The target is a DUF2945 domain-containing protein from Paenibacillus.

Target sequence: MSKFKKGDAVQWTSQGQGRTTTKRGTVHIKVLAMRNPGHFLPEGTKKSHIKFDLRVAEFERFIIAVPRGGKSQIIDYYCPRPSLLQLVEEGDNQ

Starting minibinder sequence: NPEEGLSPEEREELERAKRIAEGLASVIGGLMDVVEALIARSRGRLRRRYRRLRRRLKRPFDAANEIVNA

Computed backbone of the complex, before any changes:
């Protein structure tokens, strides 16, 4: 049973460079176990906008589209462990 | 919820369509894996031809995954 679907607003907390950050984004697509996640990214996605290792995983997971914000049109793609993802309340954030 | 309001018959039909689409996506994904390997070993005009092939495969791949994720 899939926990999330395309279009869900989700958030998760990650650690890096000695800091803890909370990121929010929109579920782009589910990637089934053992599938090449690079195939599921939008055509033409720049490598610098891919914020996860493109290795195959033995579990299903979700690619999350995260706008950089402000007036930027750049979207970064993340693929956090599914257990870290939480739904965000409808209509609360932008 | 797109699944709300579906009859049991309609839900079964959707699940069957998802299984078929999953199979199609698996086959196309395998072909895209091969094309990625060809791209990695090629340059110039030949590499551009393989990238075009990948783009053509990605269209039906994306369509199948739209159904899988419905």
């Amino acid at each position: 049973m899939s926990k999330f679907k395309k279009g869900d607003a989700v958030q998760w907390t990650s650690q890096g460079q000695g800091r803890t950050t909370t990121k929010r984004g929109t579920v782009h697509i589910k990637v089934l176990a053992m599938r090449n996640p690079g195939h599921f990214l939008p055509e033409g996605t720049k490598k610098s906008h891919i914020k996860f290792d493109l290795r195959v995983a033995e579990f299903e997971r979700f690619i999350i589209a995260v706008p950089r914000g402000g007036k930027s049109q750049i979207i970064d793609y993340y693929c956090p462990r599914p257990s870290l993802l939480q739904l965000v309340e409808e209509g609360d954030n932008q | 919820n797109p699944e709300e309001g579906l009859s049991p018959e309609e839900r079964e039909e959707l699940e069957r369509a998802k299984r078929i689409a999953e199979g199609l996506a698996s086959v196309i994904g395998g072909l895209m894996d091969v094309v990625e390997a060809l791209i990695a070993r090629s340059r110039g005009r030949l590499r551009r031809r393989y990238r075009r092939l990948r783009r053509r495969l990605k269209r039906p791949f994306d369509a199948a995954n739209e159904i899988v994720n419905a």

Every structure and binding outcome here is a computational prediction, and none has been measured.

## Design 1

Q: What does R55Q/K58W/N69D do to the starting binder?

A: Computed binding drops sharply, and the binder can no longer be placed reliably. All three replacements are in its second helix, where R55 formed a salt bridge with target E43, K58 hydrogen-bonded to the backbone of target H39 and L41, and N69 to that of target K30. Removing two positive charges and adding a negative one may suit these partners poorly, though the effects cannot be separated. The starting binder remains the parent, the best design so far.

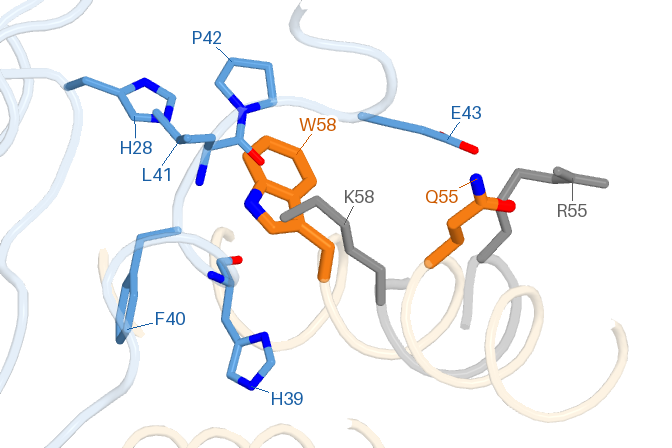
K58W and R55Q near target H39, L41 and E43, with old side chains in gray, new ones in orange and target residues in blue. Dashes in these pictures mark polar contacts in a single prediction; the text counts only contacts that most of the models share.

## Design 2

Q: How does S26G/N69Q compare with the parent?

A: It is predicted to be beneficial. In the first helix, G26 gives up serine's hydrogen bond to target R35 and only grazes that residue. Near the end of the second helix, Q69 packs against target I29, whereas asparagine bonded to the backbone of target K30. Glutamine's extra reach may help, but neither replacement is tested alone. Both are carried forward.

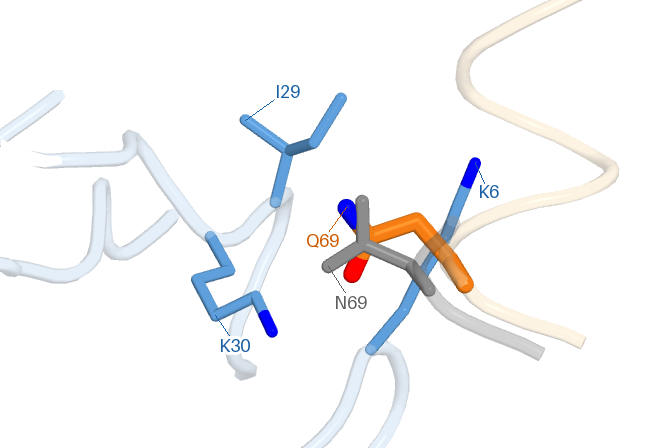
N69Q beside target I29 and K30.

## Design 3

Q: What follows from R55H/F61E?

A: The pair is computed to be highly unfavorable, leaving no dependable model of the complex. In the parent's second helix, R55 rests against target E43, and F61 against target H39 and F40. Glutamate is probably a poor substitute for a ring among other rings, although the shorter, largely uncharged H55 may share the blame. The parent stays.

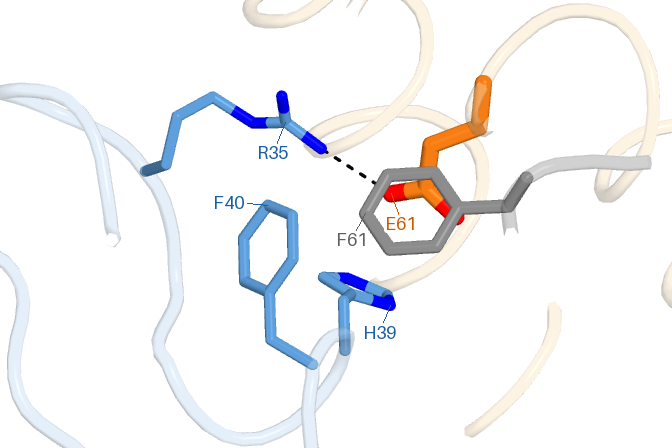
F61E beside target R35, H39 and F40.

## Design 4

Q: What is the effect of K58Y alone?

A: Computed binding falls steeply, and the binder's position becomes uncertain. Lysine's flexible chain ends in a charged amine, well suited to the backbone oxygens of target H39 and L41 at the end of a short helix. A stiff, neutral ring presumably cannot reproduce those hydrogen bonds, which could also apply to the earlier tryptophan. K58 is retained.

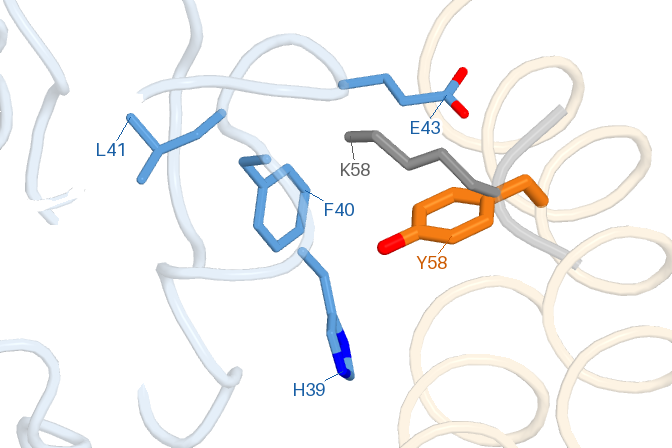
K58Y near target H39, F40, L41 and E43.

## Design 5

Q: How does the binder respond to E22D/E36P/K58F?

A: The combination is expected to hurt badly, and no trustworthy bound arrangement emerges. In the parent's first helix, E22 brushes target R35, while E36 hydrogen-bonds to target N36 and H39. Proline cannot make those side-chain bonds and may distort the helix. Losing K58's backbone bonds could be enough by itself, judging from K58Y. None of the three is kept.

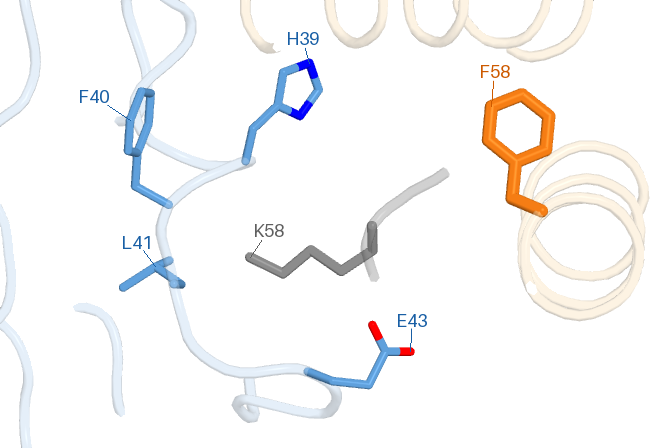
K58F, laid onto the earlier design's pose, near target H39, L41 and E43.

## Design 6

Q: What does A25S change?

A: Computed binding goes up. Alanine at this first-helix position had no lasting contact with the target, whereas serine hydrogen-bonds to target R35. Its small hydroxyl group is a plausible source of the gain, giving the arginine a polar partner with little added bulk. S25 joins the parent.

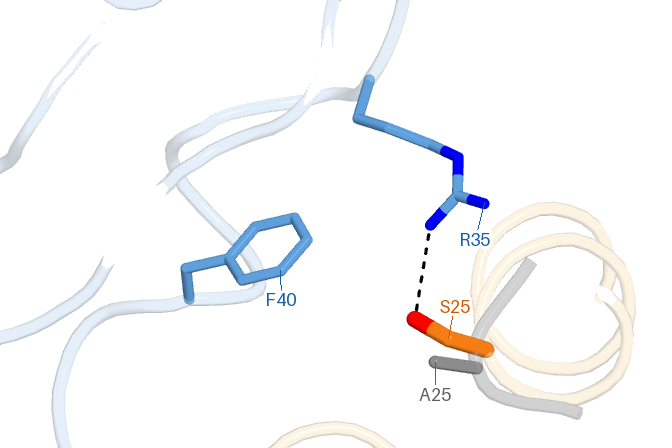
A25S beside target R35 and F40.

## Design 7

Q: What comes of G30A?

A: It is predicted to be neutral. Neither glycine nor alanine makes steady contact with the target from this spot in the first helix. Alanine generally suits a helix better, but no clear advantage appears here, so the parent is unchanged.

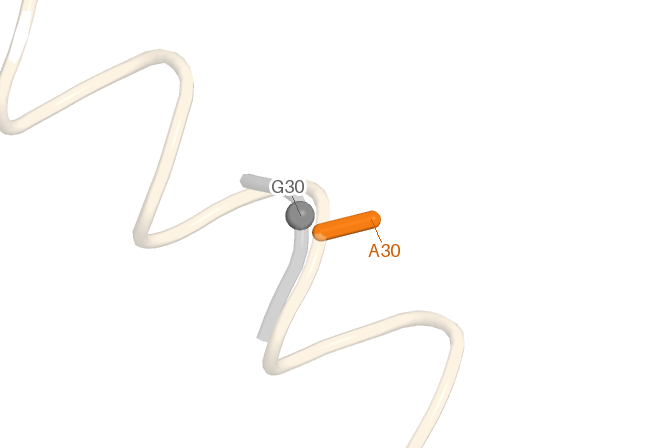
G30A, with no target residue near enough to draw.

## Design 8

Q: How does S25A/G26A fare?

A: Computed binding goes down. A25 loses the hydrogen bond to target R35, and A26 skims that arginine just as glycine did. Since the first replacement undoes the gain of design 6, it is the likelier cause, though a cost from A26 is not excluded. The parent keeps S25 and G26.

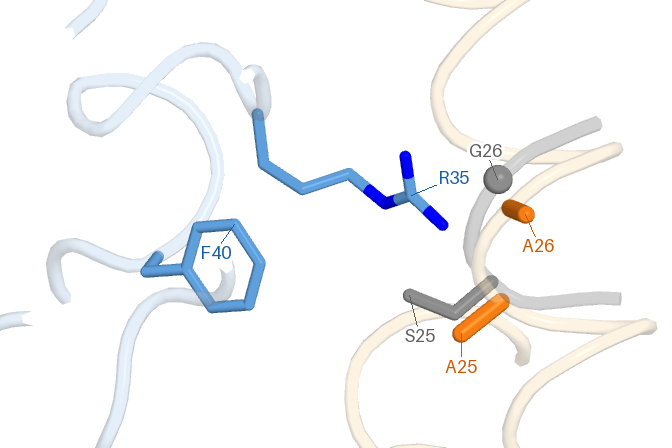
S25A and G26A near target R35 and F40.

## Design 9

Q: What happens with G26T/D33Y/F61N?

A: The set is predicted to be strongly deleterious. In the first helix, D33 hydrogen-bonded to target N36 and H39, but Y33 only grazes H39; T26 lightly touches target L32 and R35. N61 trades packing on target H39 and F40 for a bond to the H39 backbone, and binder E36 gains a bond to H39. These new bonds apparently cannot offset the losses, which cannot be ranked individually. The parent stands.

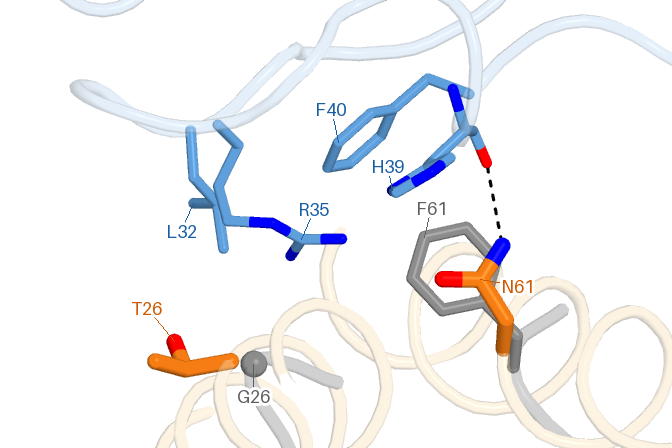
F61N and G26T near target L32, R35, H39 and F40.

## Design 10

Q: What does P60V do?

A: It is expected to help, although neither residue has a steady target contact. Elsewhere, binder E36 gains a hydrogen bond to target H39, and binder R54 a salt bridge with target E43. Proline lacks the backbone NH that a helix uses, so valine may let the second helix, which carries K58 and F61, settle into a better shape. V60 is carried forward.

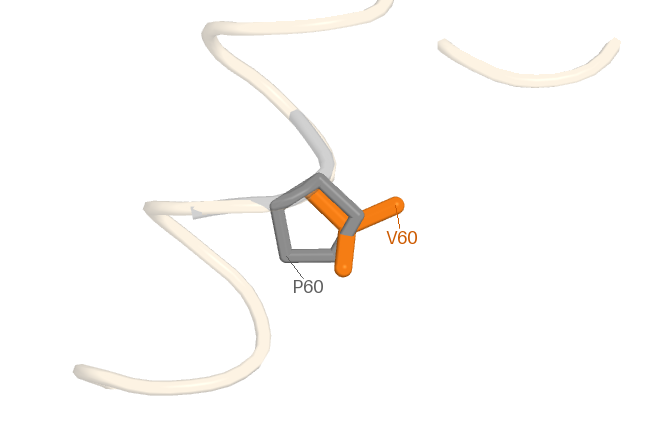
P60V, with no target residue near enough to draw.

## Design 11

Q: Where does S25L leave the binder?

A: Computed binding is about the same. Leucine exchanges the hydrogen bond to target R35 for light contact with target L32 and R35. Binder G29, R55 and V68 gain contacts with target H39, E43 and L32 respectively, while binder E22, E36 and R54 lose theirs with L32, H39 and E43. The shifts may cancel out, and they suggest that serine's bond is replaceable. S25 stays.

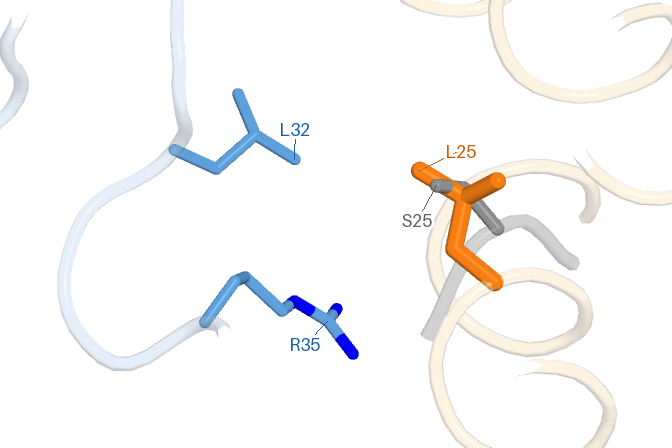
S25L beside target L32 and R35.

## Design 12

Q: What is the result of R11K/E22I/V68I?

A: Together they are predicted to be neutral. Position 11, early in the first helix, has no steady target contact either way. E22 packed on target L32, whereas I22 bonds through its backbone to target R35. Late in the second helix, I68 grazes L32 as valine did. Binder R55 and N65 gain packing on target E43 and I29 without clear benefit, and the parent is retained.

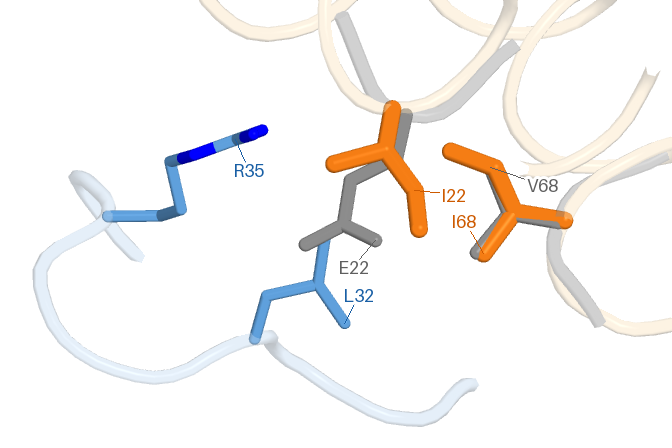
E22I and V68I near target L32 and R35.

## Design 13

Q: And E22I by itself?

A: Computed binding hardly moves. Isoleucine packs against target L32, as glutamate did, and adds a backbone hydrogen bond to target R35. Either side chain offers carbon atoms for the leucine to rest on, so the negative charge seems dispensable. The parent keeps E22.

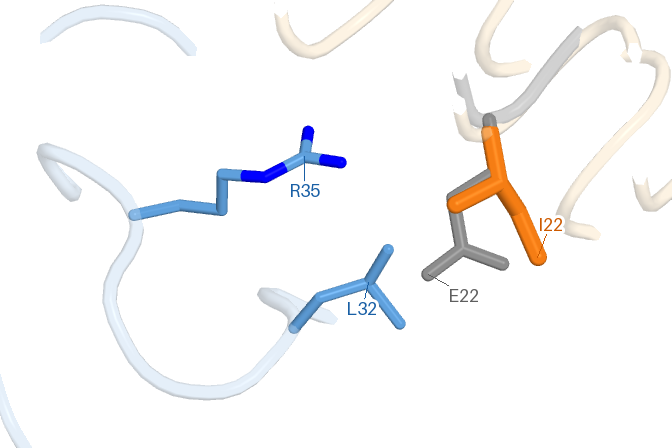
E22I beside target L32 and R35.

## Design 14

Q: How does E10Q compare?

A: It is expected neither to help nor to hurt. This first-helix position has no steady target contact with or without its charge. Binder K58 stops packing on target E43, at no evident cost. The replacement is not adopted.

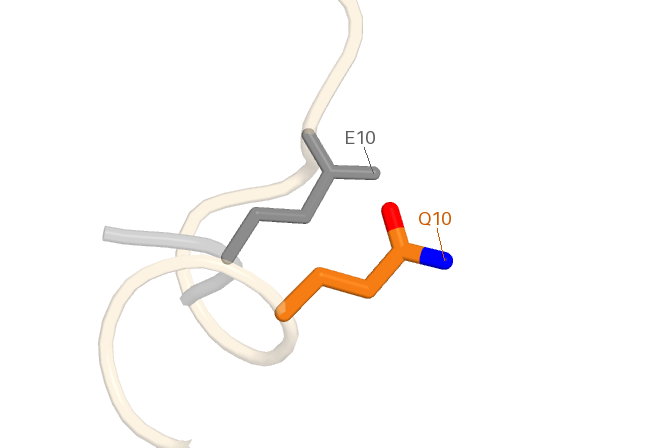
E10Q, with no target residue near enough to draw.

## Design 15

Q: What does K18R/R55Y/K58D bring?

A: Computed binding plunges, and the complex cannot be modelled with confidence. K18, in the first helix, had no steady target contact, and R55 only brushed target E43. K58D is the main suspect: a short, negative aspartate cannot donate lysine's hydrogen bonds to target H39 and L41, and may repel E43. All three are discarded.

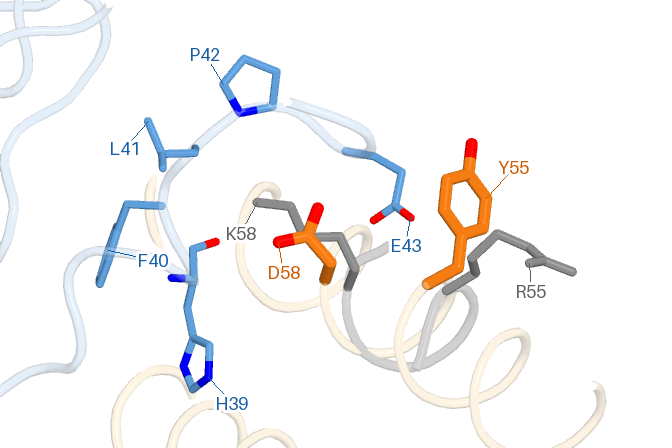
K58D and R55Y, laid onto the earlier design's pose, near target H39, L41 and E43.

## Design 16

Q: What is the outcome of R54L?

A: The replacement is computed to be neutral. The second helix loses R54's salt bridge with target E43, and leucine finds no steady partner. Neighboring R55 now packs on E43 and may compensate; exposed salt bridges also often contribute little. R54 remains.

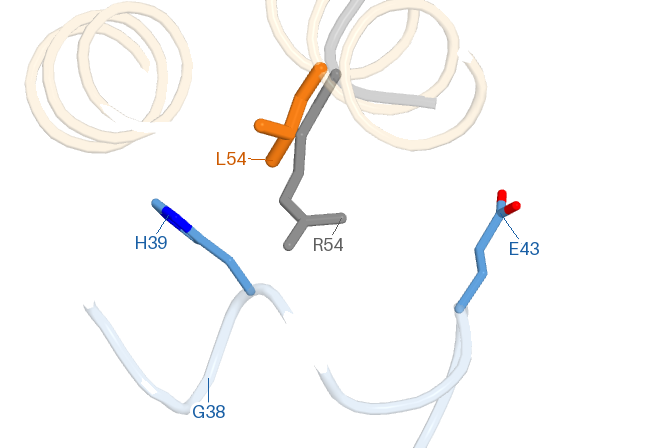
R54L near target G38, H39 and E43.

## Design 17

Q: How does E36P/R55Y turn out?

A: It is computed to be very unfavorable. P36 loses the hydrogen bond to target H39, Y55 skims target E43 as arginine did, and binder R54 loses its salt bridge to E43. That bridge was expendable in design 16, so disruption of the first helix by proline is a reasonable guess, though tyrosine may contribute. The parent is unchanged.

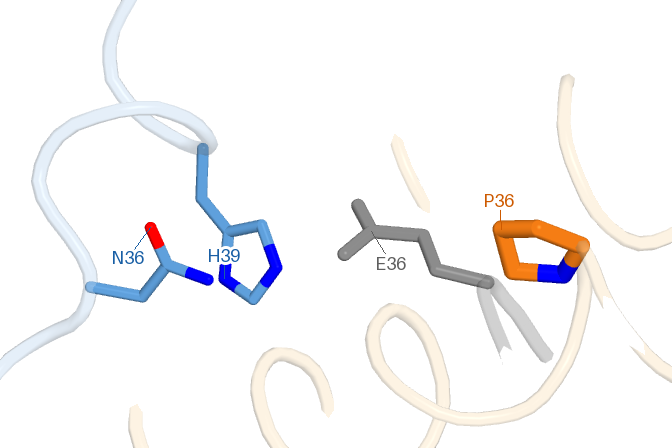
E36P beside target N36 and H39.

## Design 18

Q: What about G30A/A64L/V68I?

A: Computed binding rises. Positions 30 and 64, in the first and second helices, have no steady target contact before or after, and I68 still only brushes target L32. Binder N65 gains packing on target I29, while binder E22 loses it on L32. These contacts do not clearly explain the gain. Only A64L is previously untried, but it is never isolated, so the credit belongs to the set. All three are kept.

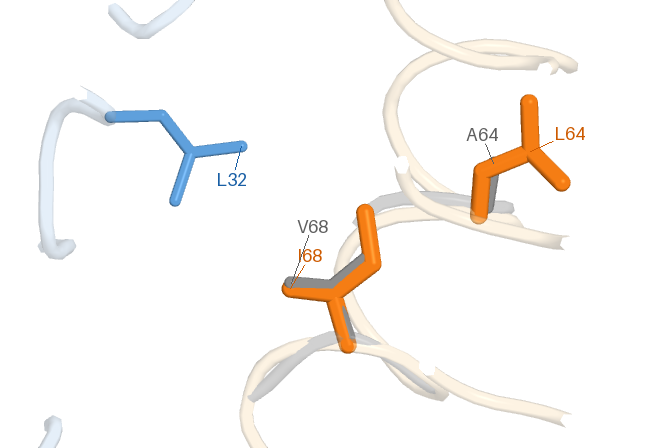
V68I and A64L, with target L32.

## The best design

Design 18 is the best overall, with a confidently modelled interface and far better predicted binding than the start. It carries A25S/S26G/G30A/P60V/A64L/V68I/N69Q.

Final sequence: NPEEGLSPEEREELERAKRIAEGLSGVIGALMDVVEALIARSRGRLRRRYRRLRRRLKRVFDALNEIIQA

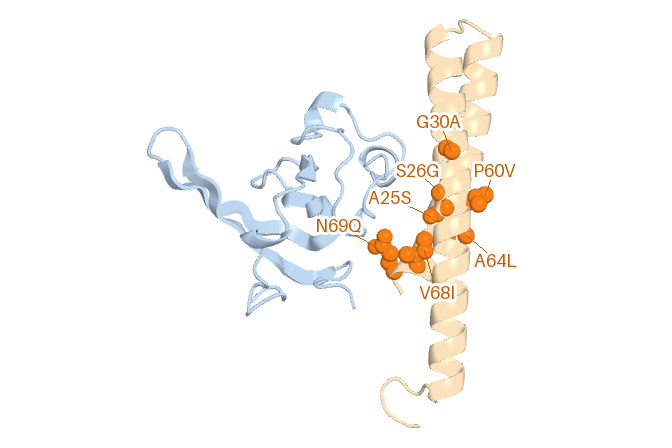
The whole final complex, with the target in pale blue, the binder in pale orange and side chains that differ from the start as orange spheres.

## What this target wants

The predictions favor a binder that surrounds target H39 and F40. Lysine at binder position 58 has the clearest support: it bonds to the backbone of target H39 and L41, and every design replacing it loses much of its computed binding. Binder F61 supplies an aromatic ring against H39 and F40, M32 adds nonpolar packing on H39, and the acidic D33 and E36 hydrogen-bond to H39, with D33 also reaching target N36.

Around that center, the predictions favor serine over alanine at binder position 25, facing target R35, though leucine does about as well. Binder N65 and Q69 lay their amide side chains against target I29, with Q69 also bonding to the K30 backbone. Positions 22 and 54 tolerate the hydrophobic replacements tried. Residues without steady target contact matter too: valine is preferred to proline at 60, and A30, L64 and I68 are favored as a group.

The predictions argue most directly against giving up K58. On evidence from combined replacements only, they also discourage proline at 36, polar residues at 61, tyrosine at 33 and replacing R55.